Design review of a minibinder against a RimJ/RimL family acetyltransferase

The target was a protein N-acetyltransferase of the RimJ/RimL family, from Thermoactinomycetaceae.

Target sequence: MLNIRAVDIKDVDFIYYLRNDPEIAFWGSGKHGDTLLTRKEIEEIIINQRSTDRRRWFIIEVEDGYTEPHSIGMVTFRDFDRVARSVTIGMCLAKEYWGKGYGTQALRKFTDFLFQSYNLHRIQLDTFKGNERAIHTYKKCGFVQEGVLRQAFWTSNGYQDRVIIWAFV

Starting binder sequence: SSDDDFSAADLATFAKAKAELKAALKKNGKLTKADLDAIAKKYDVRIIALPNNKVVFIPKGDTGVFKKVNLDDD

In silico complex, binder last:
């Protein structure tokens, strides 16, 4: 059973792994691949999210009824716009959980939660064009491609196109 | 991260922690939270358990590096 919960200080080491793994970072949040983060920086981000409503981090966890719940990834939102009733979201899973349907389940739960709890009109995200697995997942979840920014994303394989995708209520 | 990102002392510590995790896995059939916490405290490292008997060691230094190991490699 897949659940999404607010991030907590206990999650610092898991986030450290997710955000500092180059393979996860490359495929996870797309253009937002970050420099290495320290545990202290992650703690500060978690704490400082409470001072604003524009950004939030959440943990994806799985429970099968026979083992303890374990973290498999993150979902996030940023750029919450109260007037437009919109957010930009991100998602990443630890590599060990890819290709198992968890991304689709998490994205559906997260978008349902956001539309209901934040009274949203739209949710958007972006990724690079070569991220076919992620684009397939977004389309299955009702996201529609809005546009392409040519060569707006740099990878180890050179420039890639950025795909902008959204969903409505 | 590669082994080049770690001191010889860190690599030796990870090897000892790996050996104890392998022993605990064989004894219990799975890695328990209690075993993970005890070994992490003993060696002053952070440990994340992953599927397929893999773990991540996060060293005492706070630089963004980590080492992933496979407990099944004998």
């Amino acid at each position: 059973m897949l659940n999404i919960r607010a991030v907590d200080i206990k999650d610092v080491d898991f986030i450290y792994y997710l955000r500092n793994d180059p393979e996860i970072a490359f495929w996870g949040s797309g253009k937002h691949g970050d420099t290495l983060l320290t545990r202290k920086e992650i703690e500060e981000i978690i704490i400082n999210q409470r001072s604003t409503d524009r950004r939030r981090w959440f943990i994806i966890e799985v429970e099968d009824g026979y083992t303890e719940p374990h973290s498999i990834g993150m979902v996030t939102f940023r750029d919450f716009d109260r007037v437009a009733r919109s957010v930009t979201i991100g998602m990443c899973l630890a590599k060990e959980y890819w290709g198992k349907g968890y991304g689709t389940q998490a994205l559906r739960k997260f978008t349902d939660f956001l539309f209901q709890s934040y009274n949203l009109h739209r949710i958007q995200l972006d990724t690079f064009k070569g991220n076919e697995r992620a684009i397939h997942t977004y389309k299955k979840c009702g996201f529609v491609q809005e546009g392409v920014l040519r060569q707006a994303f740099w990878t180890s394989n050179g420039y890639q196109d950025r795909v902008i995708i959204w969903a409505f209520v | 991260s590669s082994d080049d990102d770690f001191s010889a002392a860190d690599l030796a510590t990870f090897a000892k922690a790996k050996a104890e995790l392998k022993a605990a896995l064989k004894k219990n059939g799975k890695l328990t939270k209690a075993d993970l916490d005890a070994i992490a405290k003993k060696y002053d490292v952070r440990i994340i358990a992953l599927p397929n008997n893999k773990v991540v060691f996060i060293p005492k230094g706070d630089t963004g590096v980590f080492k992933k190991v496979n407990l099944d490699d004998d």

All structures and effects on binding described here were computed predictions, not measurements.

1. The first variant put histidine in place of Arg46, on the binder's first strand. The arginine formed a salt bridge with target Asp13 but lay near the like-charged target Arg39. With histidine introduced, binding was predicted to weaken. His46 hydrogen-bonded to target Asp13 and rested against both residues, so losing the salt bridge probably cost more than easing the repulsion gained.

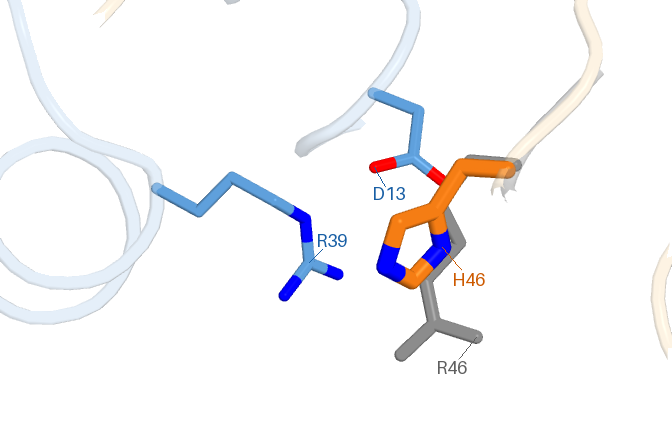
Histidine in place of Arg46 beside target Asp13 and Arg39, with the old side chain gray, the new one orange and target residues blue. Throughout, dashed lines are the polar contacts of just the one model drawn; only those that persist from model to model count as bonds in the text.

2. Threonine went in place of binder Asp62, a loop residue that lay against target Thr38 and Arg39 and hydrogen-bonded to the backbone of target Arg39 and Lys40. This left the predicted hold far looser than that of the running best. The binder could not be placed reliably, suggesting that the carboxylate had anchored the loop.

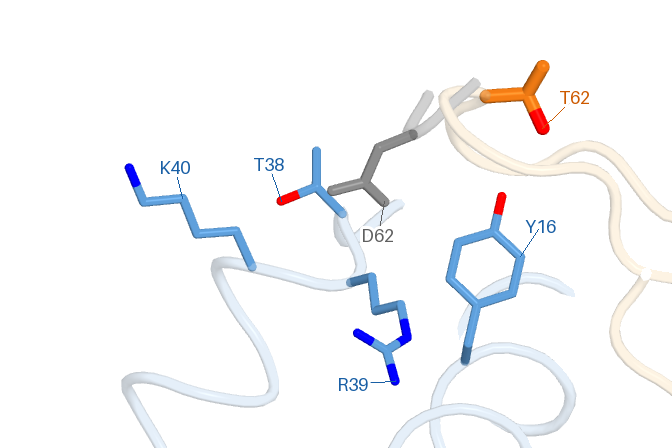
Threonine in place of Asp62, with target Tyr16, Thr38, Arg39 and Lys40.

3. This variant combined histidine in place of Lys33, tyrosine in place of Asp62 and valine in place of Thr63. Lys33, on the binder's second helix, had no steady contact; in the loop, Asp62 gripped the target backbone and Thr63 grazed target Tyr16, Leu36 and Thr38. The design ended up a much weaker predicted binder. Its placement was again uncertain. Losing Asp62 may have been enough, though the substitutions were not separated.

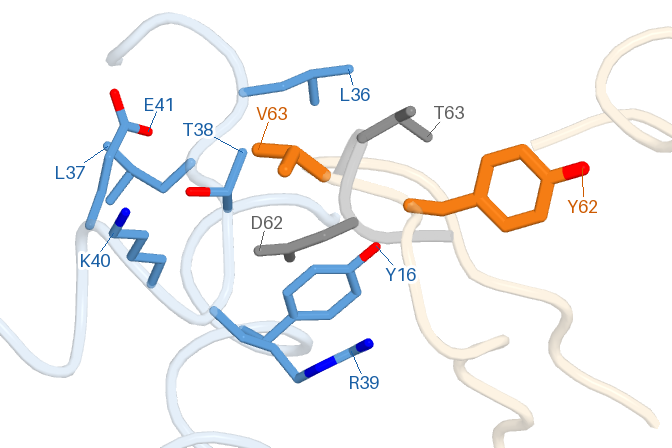
Tyrosine in place of Asp62 and valine in place of Thr63, laid onto the earlier design's pose beside target Tyr16 and Leu36 through Glu41.

4. Asparagine went in place of Ser2, histidine in place of Arg46 and proline in place of Asn52. Of these binder residues, only Arg46 had steady contact, with target Asp13; the others sat in loops. With all three introduced, binding was predicted to improve, and this became the running best. His46 hydrogen-bonded to target Asp13, Pro52 brushed target Thr67, and Asn2 stayed free. Nearby, binder Pro51 gained contact with target His70 and a backbone hydrogen bond to target Tyr97. Since histidine alone had hurt, the gain presumably involved the other substitutions, perhaps through proline stiffening its loop.

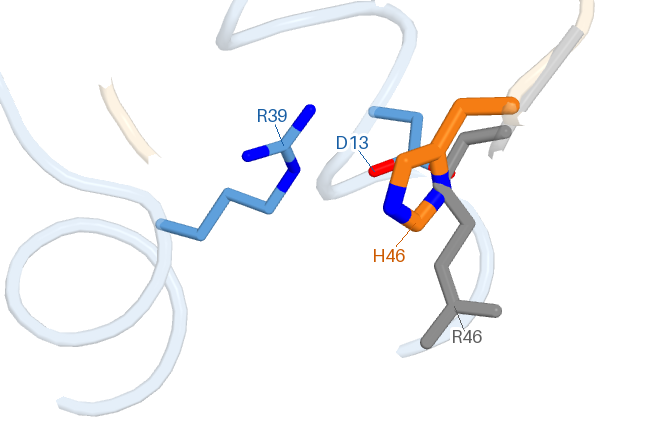
Histidine in place of Arg46, with target Asp13 and Arg39.

5. Isoleucine went in place of Val56, which met target Tyr17 from the binder's second strand. This left the modelled hold looser than the running best's. Ile56 kept that contact, but binder Ile48 lost target Tyr17, and binder Leu50 lost target Glu96 and Tyr97. The extra bulk may have displaced its neighbours.

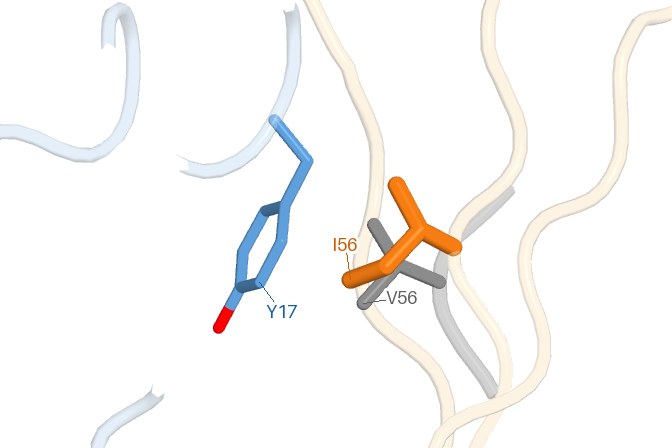
Isoleucine in place of Val56, with target Tyr17.

6. Valine went in place of Ile48, which lay against target Asp13, Phe14 and Tyr17 from the binder's first strand. The design ended up a stronger predicted binder and became the running best. Val48 touched the same residues, so the contacts did not explain the gain; a smaller side chain may simply have fitted more easily.

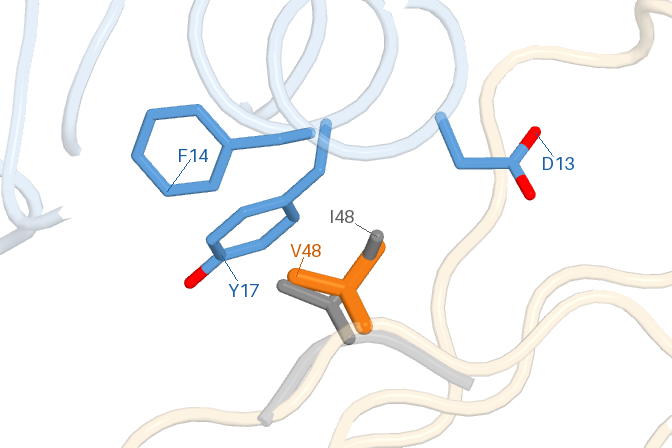
Valine in place of Ile48, with target Asp13, Phe14 and Tyr17.

7. Lysine went in place of binder Leu50, a first-strand residue nestled against target Tyr17, Glu96 and Tyr97. With lysine introduced, binding was predicted to weaken sharply. No dependable arrangement of the complex emerged. Burying a charge beside two aromatic rings was probably too costly, even with a glutamate nearby.

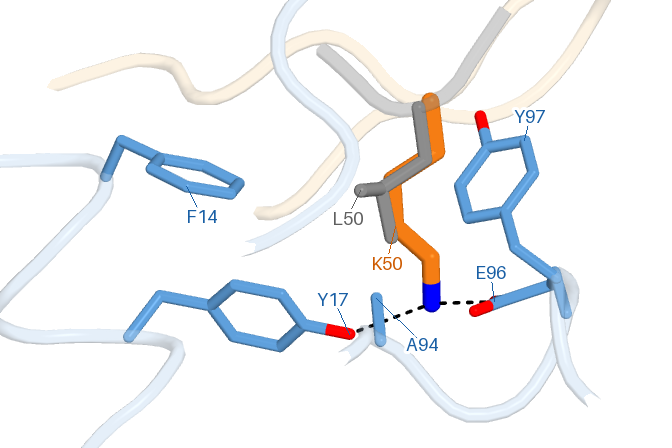
Lysine in place of Leu50, with target Phe14, Tyr17, Ala94, Glu96 and Tyr97.

8. Alanine went in place of binder Pro51, the loop residue that touched target Thr67 and His70 and made a backbone hydrogen bond to target Tyr97. This left the computed hold far looser. Ala51 only skimmed target Tyr66, His70, Glu96 and Tyr97, and binder Val48 lost target Tyr17. The proline ring likely supplied both contact surface and loop shape.

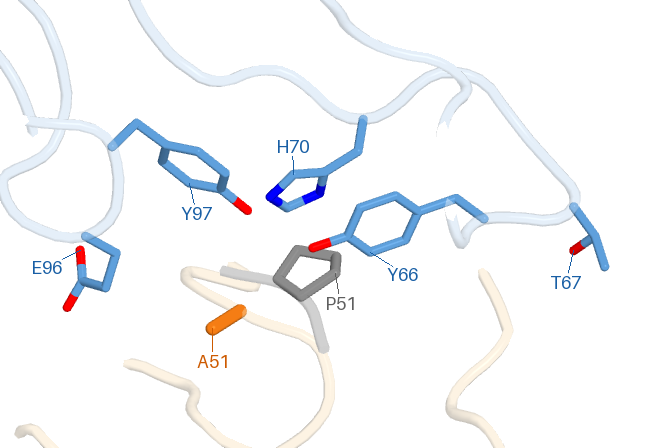
Alanine in place of Pro51, with target Tyr66, Thr67, His70, Glu96 and Tyr97.

9. Asparagine went in place of binder His46, which by then touched and hydrogen-bonded to target Asp13 and Arg39. The variant was predicted to bind much like the running best, and histidine stayed. Asn46 made only faint contact with either residue, suggesting that histidine's bonds contributed little.

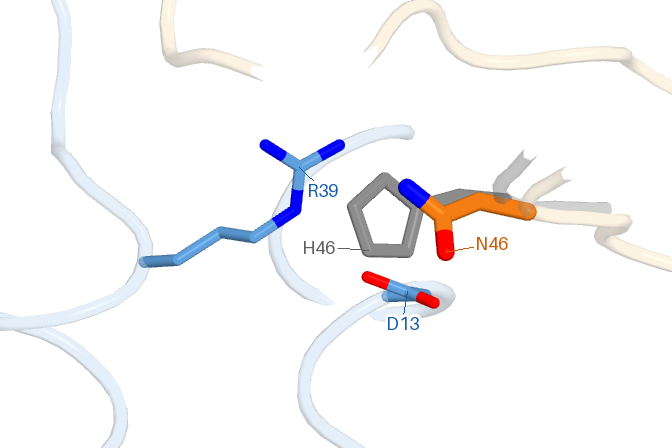
Asparagine in place of His46, with target Asp13 and Arg39.

10. Glutamate went in place of Lys68, on the binder's third strand, which lay along target Tyr17 and formed salt bridges with target Asp21 and Glu23. With the charge reversed, binding was predicted to weaken. Glu68 hydrogen-bonded to target Tyr17 and paired with target Lys95, but sat near target Asp21. Repulsion and the lost bridges probably outweighed the new pairing.

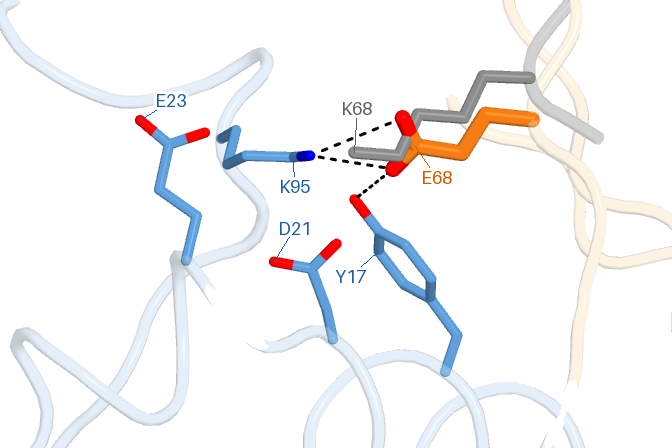
Glutamate in place of Lys68, with target Tyr17, Asp21, Glu23 and Lys95.

11. The binder's loops received phenylalanine in place of Leu31 and tryptophan in place of both Thr63 and Phe66. Leu31 had grazed target Glu68, Thr63 had a backbone hydrogen bond to target Tyr16, and Phe66 had covered target Tyr16, Tyr17, Asn20 and Asp21. Together they left the predicted hold far looser. Phe31 made no lasting contact, Trp63 only brushed target Tyr16 and Leu36, and Trp66 gained a hydrogen bond to the backbone of target Asn20 but lost target Tyr16. The larger rings may have fitted poorly, though none could be blamed individually.

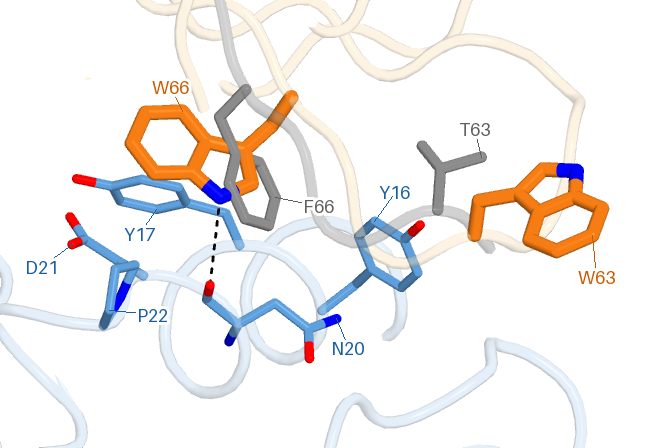
Tryptophan in place of Phe66 and Thr63, with target Tyr16, Tyr17, Asn20, Asp21 and Pro22.

12. Asparagine went in place of binder Pro51, which engaged target Thr67, His70 and Tyr97. The design ended up a far weaker predicted binder. Asn51 scarcely reached target His70, Glu96 and Tyr97, and binder Val48 again lost target Tyr17. The resemblance to alanine pointed to the missing ring as the likely cause.

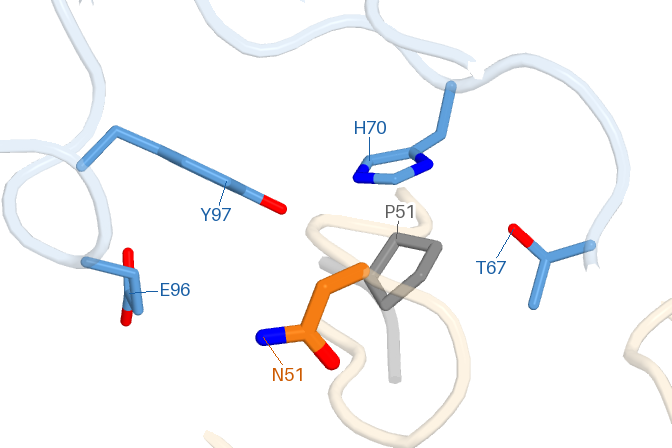
Asparagine in place of Pro51, with target Thr67, His70, Glu96 and Tyr97.

13. Alanine went in place of binder Phe66, whose ring lay against target Tyr16, Tyr17, Asn20 and Asp21. With alanine introduced, binding was expected to weaken. Ala66 had no steady contact, presumably because a methyl group could not reach across that face of the target helix.

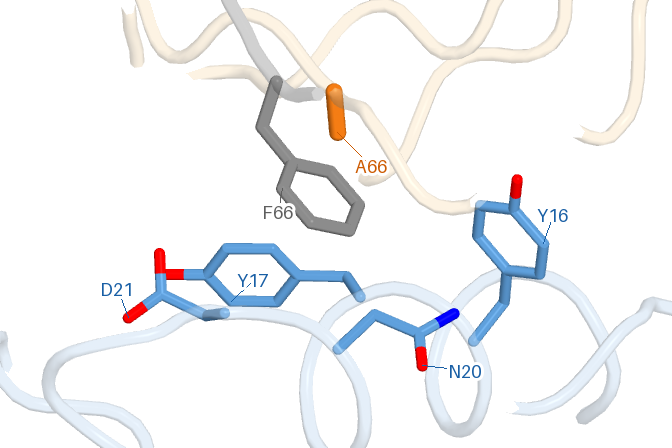
Alanine in place of Phe66, with target Tyr16, Tyr17, Asn20 and Asp21.

14. Methionine went in place of Ile58, which touched target Tyr16 from the binder's second strand. This left the predicted hold tighter, and the variant became the running best. Met58 had the same partner, so the contacts offered no explanation; its flexible, unbranched chain may have settled better against the ring.

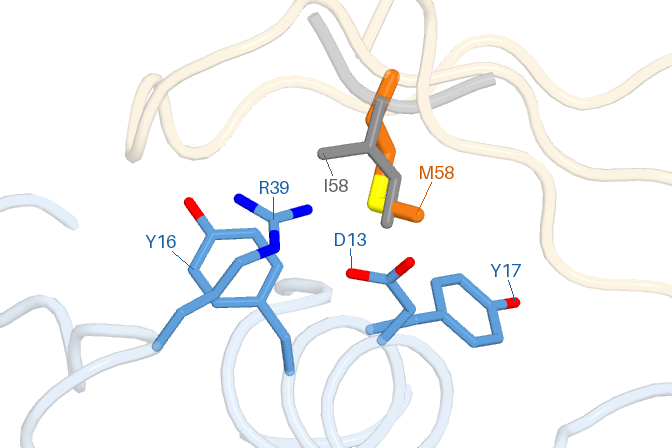
Methionine in place of Ile58, with target Asp13, Tyr16, Tyr17 and Arg39.

15. This variant put arginine in place of His46, isoleucine in place of Pro51 and tyrosine in place of Phe66. Respectively, these had engaged target Asp13 and Arg39; target Thr67, His70 and Tyr97; and target Tyr16, Tyr17, Asn20 and Asp21. It ended up a much weaker predicted binder. Arg46 lay near target Arg39 without regaining its salt bridge, Ile51 shifted onto target Glu96 and Tyr97, and Tyr66 hydrogen-bonded to target Asp21 but lost target Tyr16 and Asn20. Earlier variants made the lost proline a plausible cause, though it was not isolated here.

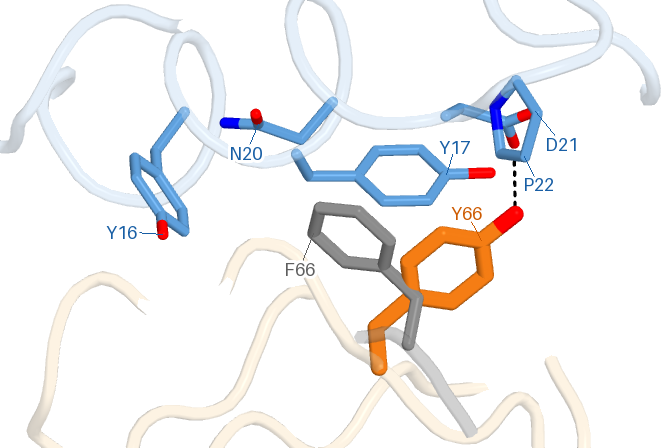
Tyrosine in place of Phe66, with target Tyr16, Tyr17, Asn20, Asp21 and Pro22.

16. The binder received serine in place of Leu50, glutamate in place of Met58 and leucine in place of Asp62. Leu50 had touched target Tyr17, Glu96 and Tyr97, Met58 had met target Tyr16, and Asp62 had held target Arg39 by a salt bridge and a hydrogen bond to its backbone. With these introduced, binding was predicted to weaken greatly. The binder had no reliable placement. Stripping two hydrophobic contacts and the loop anchor probably explained this, in unknown shares.

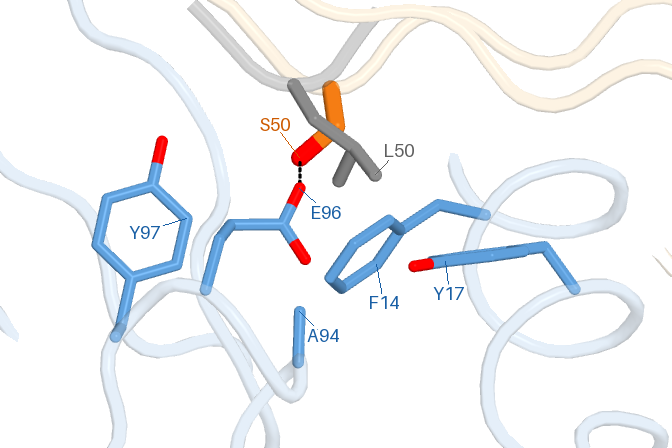
Serine in place of Leu50, with target Phe14, Tyr17, Ala94, Glu96 and Tyr97.

The best design overall was variant 14, carrying Asn2, His46, Val48, Pro52 and Met58. It was predicted to bind far better than the start, with a confidently modelled interface.

Final binder sequence: SNDDDFSAADLATFAKAKAELKAALKKNGKLTKADLDAIAKKYDVHIVALPPNKVVFMPKGDTGVFKKVNLDDD

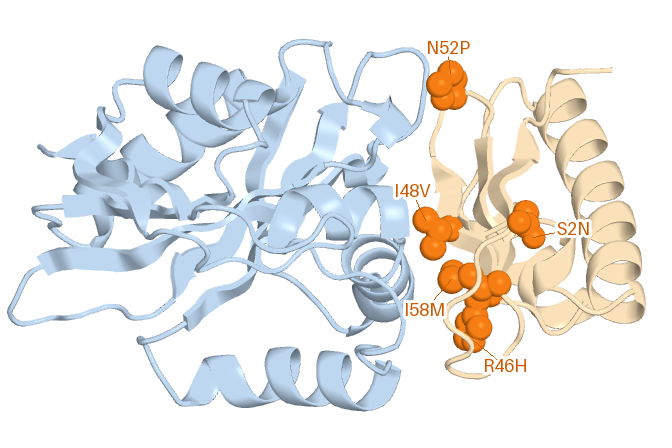
The whole final complex, with the target pale blue, the binder pale orange and side chains that differ from the start as orange spheres.

The predictions favored a hydrophobic binder face over target Tyr16 and Tyr17: compact valines at 48 and 56, leucine at 50, methionine at 58 and phenylalanine at 66. Around it, they favored binder Asp62 against target Arg39, binder Lys68 beside target Asp21 and Glu23, and binder Pro51 against target His70 and Tyr97. Binder Pro52 and Asn2 were supported only in combination, while position 46 accepted histidine or asparagine about equally. The predictions argued against replacing binder Asp62 or Pro51, placing a charge at 50, reversing the charge at 68, enlarging 56 or removing the ring at 66.